# Editing a minibinder against mitochondrial nucleoside diphosphate kinase

The target is a eukaryotic mitochondrial nucleoside diphosphate kinase, an enzyme that passes phosphate between nucleotides.

Target sequence: MFSRFARAFPKILASGASQRTFATVQKAFANPTSKKLIVGSSLLIGSAFATTSFVACENKSVPLVGLPGTNQERSFIAIKVSSTQRRLIGEIIARFEKKGFKLVGIKILVPTPEHAAKHYEDLNKKPFFNGLVKFFSSGAVVAMVFEGKDVVRTGRVLIGATDPSQSAPGTIRFDLCIETGRNIIHGSDSNESAAHEIALWFKEDEIANWVSTNPVYEKM

The binder is a three-helix protein of 90 residues.

Starting design: GKKKFNAEEGLELLIRILTDVVYGHDGVLLELEQSGRLTEETLFEVYPDMKEDFINRVAKYDLTQEQKDAYMEAFYNVMSQFYEVAKAEQ

A model of the two together, with the target as the first chain:
Amino acid sequence: MFSRFARAFPKILASGASQRTFATVQKAFANPTSKKLIVGSSLLIGSAFATTSFVACENKSVPLVGLPGTNQERSFIAIKVSSTQRRLIGEIIARFEKKGFKLVGIKILVPTPEHAAKHYEDLNKKPFFNGLVKFFSSGAVVAMVFEGKDVVRTGRVLIGATDPSQSAPGTIRFDLCIETGRNIIHGSDSNESAAHEIALWFKEDEIANWVSTNPVYEKM
Amino acid sequence: GKKKFNAEEGLELLIRILTDVVYGHDGVLLELEQSGRLTEETLFEVYPDMKEDFINRVAKYDLTQEQKDAYMEAFYNVMSQFYEVAKAEQ
Repeated sequence: MFSRFARAFPKILASGASQRTFATVQKAFANPTSKKLIVGSSLLIGSAFATTSFVACENKSVPLVGLPGTNQERSFIAIKVSSTQRRLIGEIIARFEKKGFKLVGIKILVPTPEHAAKHYEDLNKKPFFNGLVKFFSSGAVVAMVFEGKDVVRTGRVLIGATDPSQSAPGTIRFDLCIETGRNIIHGSDSNESAAHEIALWFKEDEIANWVSTNPVYEKM
Repeated sequence: GKKKFNAEEGLELLIRILTDVVYGHDGVLLELEQSGRLTEETLFEVYPDMKEDFINRVAKYDLTQEQKDAYMEAFYNVMSQFYEVAKAEQ
């Protein structure tokens, strides 16, 4: 038995709107552009980012968004807590700390519609945008910043696969029985996303640049 | 290296990935529907996981940024139409 969305899916694929997106896909494969990025905003962001990395060490010089590729790499982790019944926030934090990551920022808030709109700004022309903004701003979120080597990639591994059939024992999603769509946990999916999300959710005075005195856990 | 795709193979791959994501997450959507909770709001509870799953599946292939962008637009189109299906129940 399938949900009404899955039952609609074949008809959606056949729709004129879908066929237009499929034509665009075919054009992208028929006439591929160079794999190299065009010099522009991506390169500018990367260059500025790389330059500031070596000025900051473990203290007051660490940039708000962290230093990708170093021990001061930072990732944004968020928990939508409006539907949790089992007090999972503390357990999720404990798992990141046991993996050796430092908690350097944390707050709980109900995002404003303006904040939600900025968070999803790349979708602002999609038909579902206003509904998504309303949903995101309708309930409390615990927003966190964790710091450590490879925290972006390792954080995603620790959280576990979003595909229910691919969940692994030892991940947050598997061990805490977090069902898709009920206790949403998010980790930044790239260093670029982490920088955007951290800067949107945190001010510099909301991040603590403290120094770990037990490096064994950071190297594990 | 990774396989290079012509236009037909690129579209076939997209449809396979879309199909895997939609039906792979349908167990959750069906459970919500059977409990009377499948609404436009609960679609947004599942949407982030579906998006991340789609991105992870696409990342397994050596695609240009233009090809990935075209894939993402097709994914957003499917989600937009699911949103309209959710609204039609009201």

The site spans the target's N-terminal stretch, rich in phenylalanines, a hydrophobic patch around its Phe128 and Phe135, and a polar region containing its Arg156, Arg173 and Arg182.

All structures and outcomes here come from computation, not from experiment. Each step edits the reference, the best design so far, and is compared with it.

## A7G/F44L/D49S/E52D

Suppose we introduce A7G/F44L/D49S/E52D. What happens to binding? It is predicted to improve, and this design becomes the reference.

In the binder's second helix, Ser49 gives up the aspartate's salt bridge to target Arg173 and hydrogen-bonds to the backbone of target Gly181. Binder Asp52 now pairs with both Arg156 and Arg173 of the target, so one well-placed carboxylate may be enough here. Binder Leu44 stays on the hydrophobic patch but loses target Phe135, while binder Gly7 only grazes the target. No single edit can claim the gain.

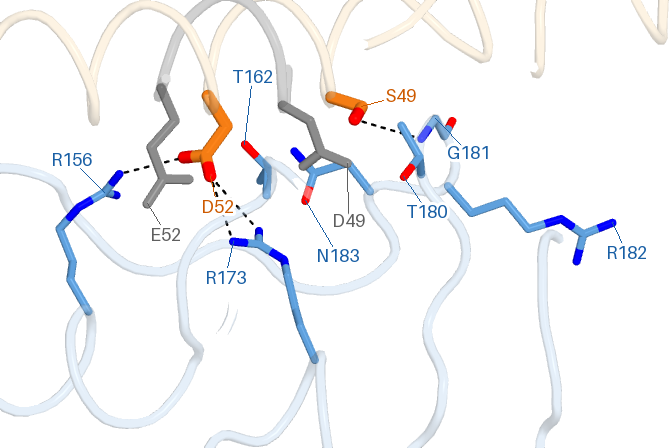
D49S and E52D near target Arg156, Arg173 and Gly181, with old side chains gray, new ones orange and target residues blue. The close-ups each come from a single predicted structure, whose polar contacts are dashed; the text counts only contacts that most of the models share.

## L30M/E41R

Should the L30M/E41R variant be expected to bind worse than the reference? Yes, it is predicted to, so we leave it behind.

Binder Met30, in the first helix, keeps the leucine's contacts with target Met1 and Ser3 and adds target Phe2. Binder Arg41 brushes target Phe135 and Ser138, where the glutamate had no stable partner. Elsewhere, the backbone hydrogen bond from binder Pro48 to target Asn183 disappears, which may outweigh these small additions.

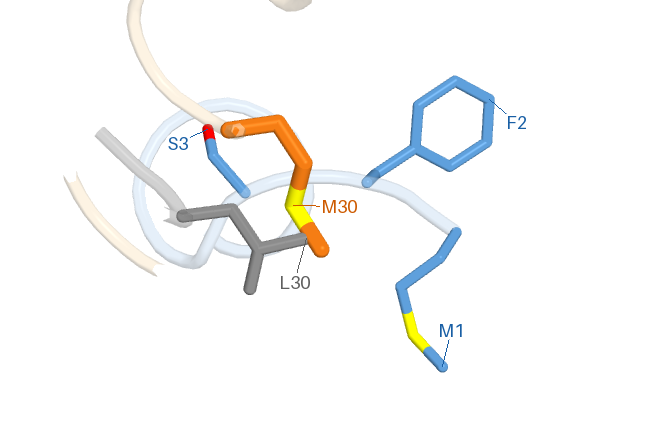
L30M beside target Met1, Phe2 and Ser3.

## L43F/P48M

Is L43F/P48M worth making? Probably, since a gain in binding is predicted. Both edits are carried forward.

Binder Phe43 rests against target Phe5 as the leucine did, now offering one aromatic ring to another. Binder Met48 retains the backbone hydrogen bond and packing with target Asn183, and its longer side chain also reaches target Tyr120. Fuller hydrophobic packing at either position could explain the gain.

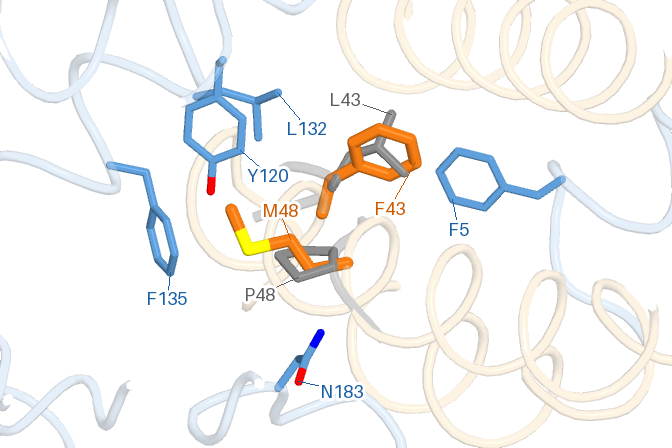
P48M and L43F with target Phe5, Tyr120 and Asn183.

## E45L/E73D

What if we introduce E45L/E73D? Binding is expected to weaken, so the reference stands.

Binder Leu45 still lies against target Phe135 but cannot make the glutamate's salt bridge to target Arg182. In the third helix, binder Asp73 keeps its charge, yet the shorter side chain no longer pairs with target Lys126. Losing these ion pairs is a plausible cause, though we cannot apportion it.

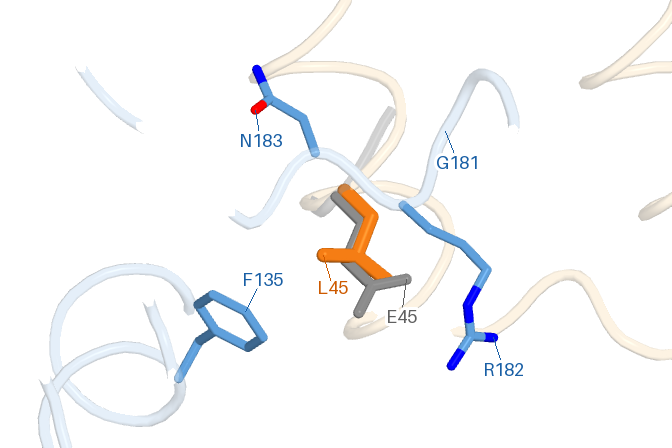
E45L near target Phe135 and Arg182.

## E33L/K60W

Would we expect E33L/K60W to bind less well than the reference? Yes, far less well by prediction, and it is dropped.

Binder Glu33 lay along target Arg4 and hydrogen-bonded to its backbone. A leucine side chain cannot make that bond and hardly meets the arginine. Binder Lys60 only skimmed target Gln166, and the tryptophan finds no lasting partner. The salt bridge from binder Arg57 to target Asp163 also goes. We seem to have traded polar contacts for hydrophobic groups with little to cover.

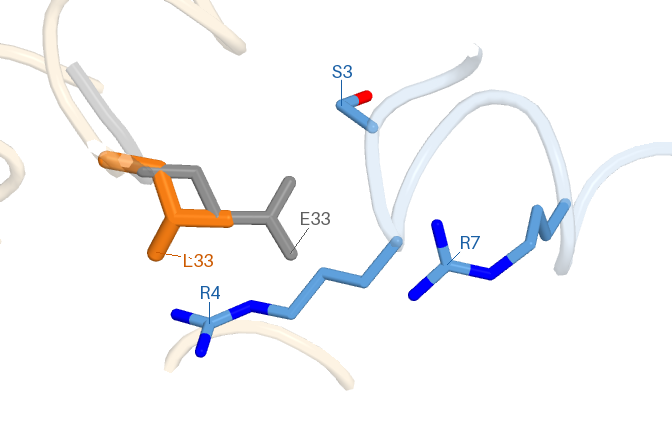
E33L beside target Ser3, Arg4 and Arg7.

## L30E/Y83R

Is there anything to gain from L30E/Y83R? Probably not, as binding is predicted to fall. We keep the reference.

The binder shifts on the target. Its Tyr83 had rested on target Pro127 and Phe128, whereas the arginine lies by target Leu200 and Trp201, close to the like charge of target Lys107. Binder Glu30 still contacts the target's first residues. Losing the tyrosine's packing may contribute, but the movement makes local causes hard to assign.

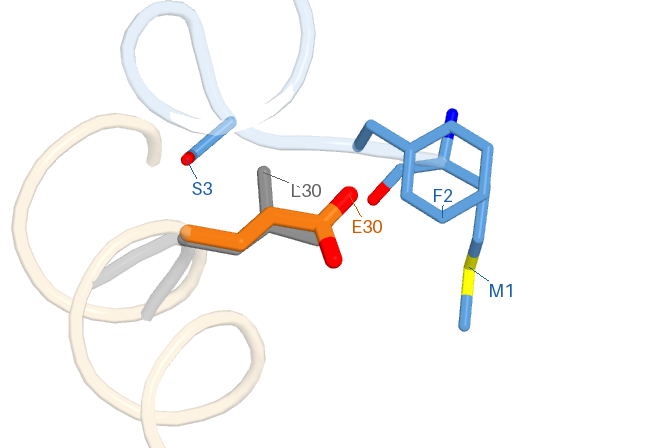
L30E near target Met1, Phe2 and Ser3, with the old binder laid onto the new pose.

## Y23L/E40K

Suppose the binder carries Y23L/E40K. How does it fare? Its predicted binding is weaker, and neither edit is kept.

Binder Tyr23, in the first helix, fits against target Phe2, Ala6 and Phe9. The smaller leucine manages only a glancing contact with Phe2, so hydrophobicity alone seems insufficient without the ring's reach. Binder position 40 had little contact as glutamate and has no stable one as lysine, although the charge reversal could still matter.

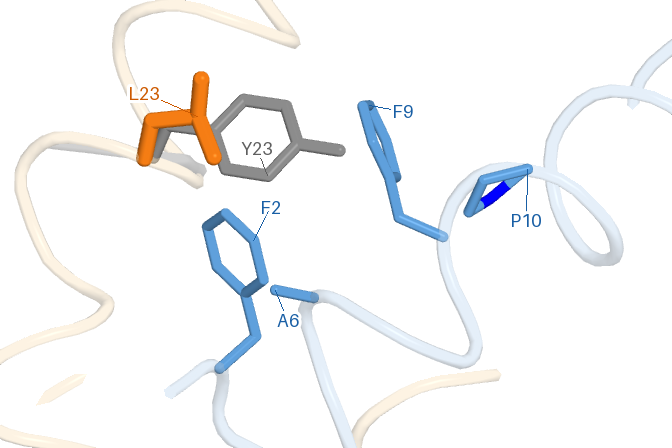
Y23L with target Phe2, Ala6 and Phe9.

## L11V/V28T

Should we expect L11V/V28T to bind worse? No, the prediction is about level with the reference, which we retain.

Binder Val11 keeps the leucine's contacts with target Phe22 and Gln26 and adds target Val25. Binder Thr28, similar in shape to valine, still sits against target Thr180. These conservative edits preserve the first helix's packing, which probably explains the tolerance.

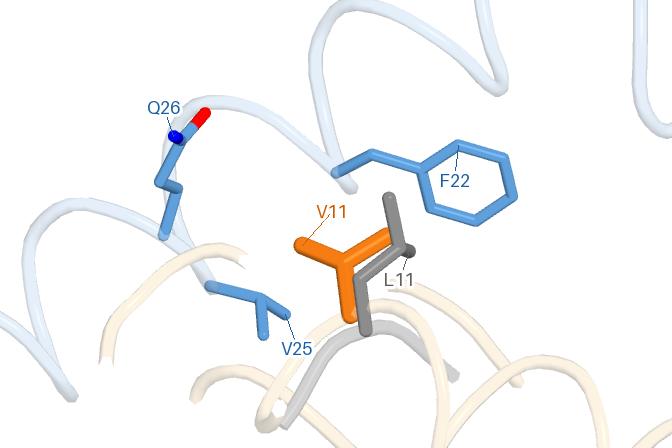
L11V against target Phe22, Val25 and Gln26.

## Y47A/M48F/S49P/E89D

Would Y47A/M48F/S49P/E89D pay off? Probably not, for weaker binding is predicted, and the set is discarded.

Binder Ala47 loses the tyrosine's contacts with target Phe128 and Leu132. Binder Phe48 spreads onto target Leu132 and Phe135 but lacks the backbone hydrogen bond to target Asn183. Binder Pro49 bonds through its backbone to target Thr162, replacing the serine's bond to target Gly181. Near the binder's C-terminus, Asp89 gains a salt bridge to target Arg4. Altering three neighbours may disturb the second helix's fit, but no culprit is isolated.

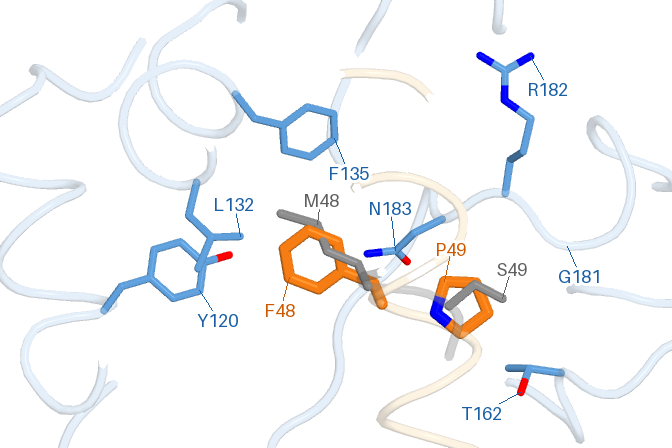
M48F and S49P among target Tyr120, Leu132, Phe135, Thr162 and Asn183.

## D26H/Q67S/F82W/Y83K

What would D26H/Q67S/F82W/Y83K do to binding? A large drop is predicted, so the reference is unchanged.

Binder Asp26 hydrogen-bonded to both the side chain and backbone of target Ser3, while the histidine merely touches target Phe2. Binder Ser67 loses the glutamine's bond to the backbone of target Ala28. Binder Trp82 gains a bond to the backbone of target Phe5 but leaves target Phe9, and binder Lys83 scarcely reaches target Pro127 and Phe128. These losses along the first and third helices probably add up.

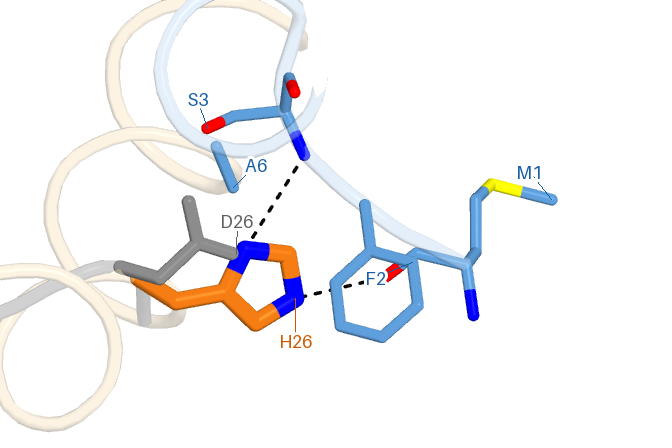
D26H beside target Phe2, Ser3 and Ala6.

## N6L/E45Y

Should N6L/E45Y fall below the reference in binding? Yes, that is the prediction, and we set it aside.

Binder Leu6, in the opening loop, has no firm contact, and the asparagine had hardly any. Binder Tyr45 lies against target Phe135, Gly181, Arg182 and Ile184 but forfeits the salt bridge to that arginine. Both leucine and tyrosine at position 45 thus accompany a predicted loss, suggesting that charge matters more here than packing, though neither was tried alone.

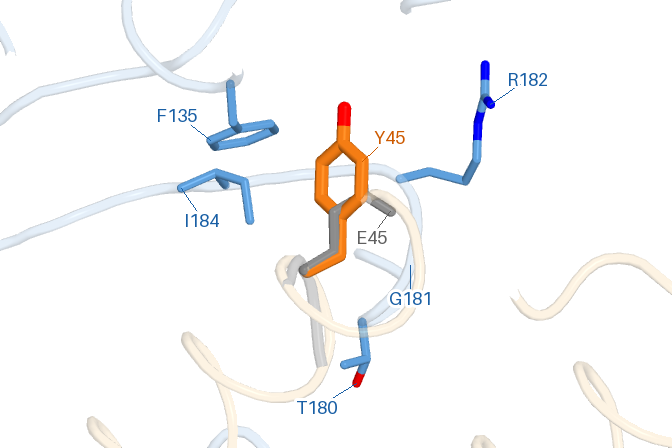
E45Y with target Phe135, Gly181, Arg182 and Ile184.

## Y47V/E89D

Is Y47V/E89D worth trying? Probably so: binding is expected to strengthen, and this becomes the reference.

Binder Val47 gives up the tyrosine's contacts with target Phe128 and Leu132, but nearby binder Leu44 picks up target Phe128 and Phe135, and binder Glu40 also meets that Phe135. The smaller side chain may let the helix settle differently. Binder Asp89 forms a salt bridge with target Arg4, which the glutamate only grazed. The earlier set containing Y47A and E89D fared worse, so neither trimming position 47 nor adding this bridge guarantees a gain.

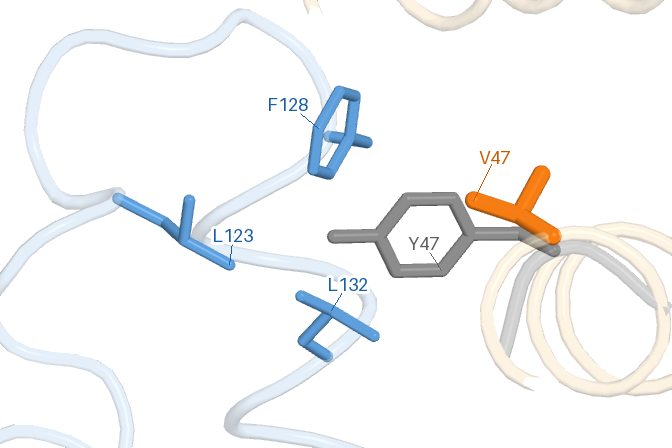
Y47V near target Leu123, Phe128 and Leu132.

## I55L/M79Q

Suppose we make I55L/M79Q. What follows? Binding is predicted to weaken, so we do not keep it.

Binder Leu55 retains the isoleucine's contact with target Asp189 and adds target Arg156. Binder Gln79 presses on target Phe128, which the methionine only brushed. The contacts do not explain the decline, although a polar amide may be a poor substitute beside that ring.

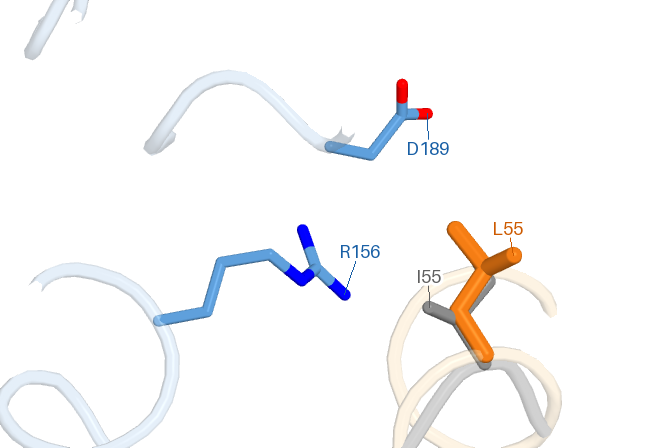
I55L beside target Arg156 and Asp189.

## E66S/D89E

Would we expect E66S/D89E to be a weaker binder than the reference? No, it is predicted to be about the same, and the reference stays.

Binder Ser66 loosens the glutamate's contact with target Ala28. Binder Glu89 still touches target Arg4 but loses the salt bridge. Unless the edits offset each other, neither interaction seems essential, which cautions against crediting Asp89 alone for the earlier gain.

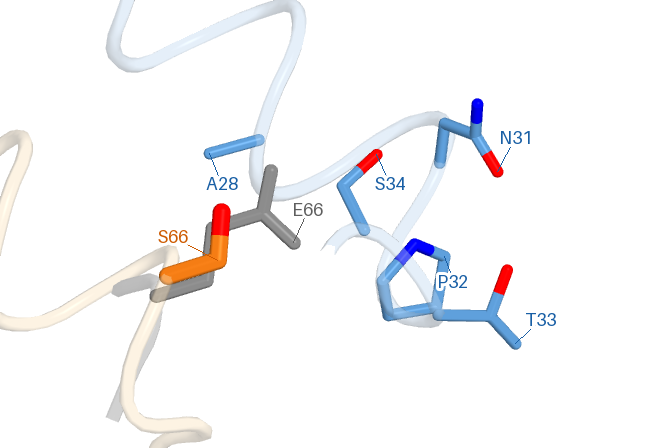
E66S near target Ala28 and Ser34.

## E40G/F43Y

Is E40G/F43Y worth having? Probably not, since a fall in binding is predicted. Neither edit is adopted.

Binder Gly40 loses the glutamate's contact with target Phe135, and glycine tends to loosen a helix. Binder Tyr43 still meets target Phe5 but brings a hydroxyl to a hydrophobic contact. Next to it, binder Leu44 slips off target Leu132 and Phe135, so a poorer seat for the second helix is a reasonable guess.

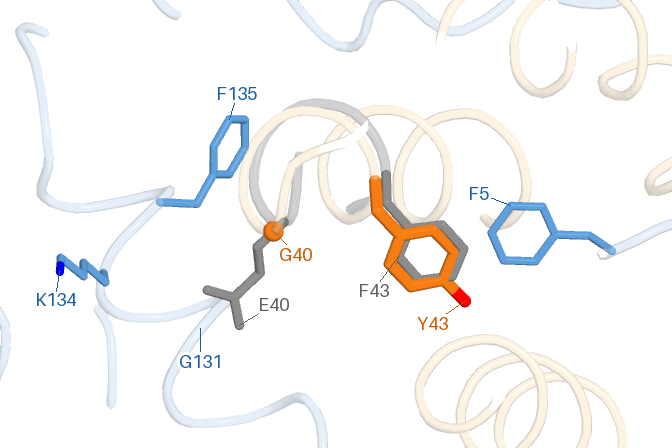
F43Y and E40G with target Phe5 and Phe135.

## What this target wants

The best design is the reference reached with Y47V/E89D. It carries A7G/L43F/F44L/Y47V/P48M/D49S/E52D/E89D and is predicted to bind far better than the start, with a confidently modelled interface.

Final design: GKKKFNGEEGLELLIRILTDVVYGHDGVLLELEQSGRLTEETFLEVVMSMKDDFINRVAKYDLTQEQKDAYMEAFYNVMSQFYEVAKADQ

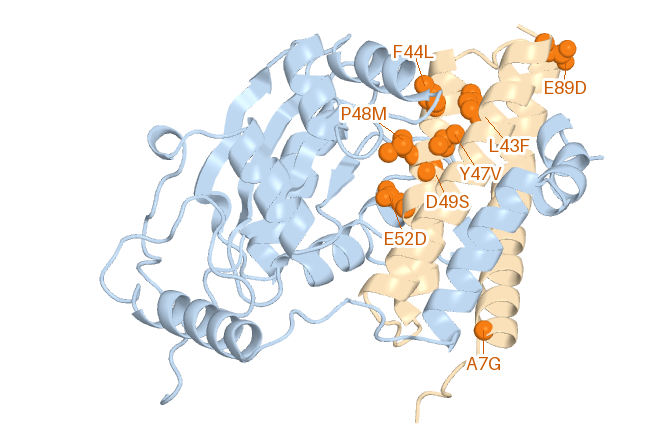
The final complex, with the target pale blue, the binder pale orange and side chains that differ from the start shown as orange spheres.

Because edits always came in groups, advice on single positions is inference. The predictions favor hydrophobic and aromatic side chains against the target's phenylalanines: binder Tyr23, Phe43 and Phe82 on the target's N-terminal stretch, and binder Leu44, Met48 and Tyr83 on the patch from target Pro127 to Phe135. Binder position 47 can be as small as valine.

They also favor well-placed polar groups. Binder Asp52 pairs with target Arg156 and Arg173, binder Glu45 with target Arg182, and binder Glu73 with target Lys126. Binder Asp26 and Glu33 hold target Ser3 and Arg4, binder Gln67 bonds to the backbone of target Ala28, and a small serine at binder position 49 fits beside target Thr162 and Gly181.

Modest edits at binder positions 11, 28, 66 and 89 appear tolerated. The predictions argue against replacing binder Glu33 or Glu45 with hydrophobic residues, shrinking binder Tyr23, putting a positive charge at binder position 83, or assuming that more contact always means better predicted binding.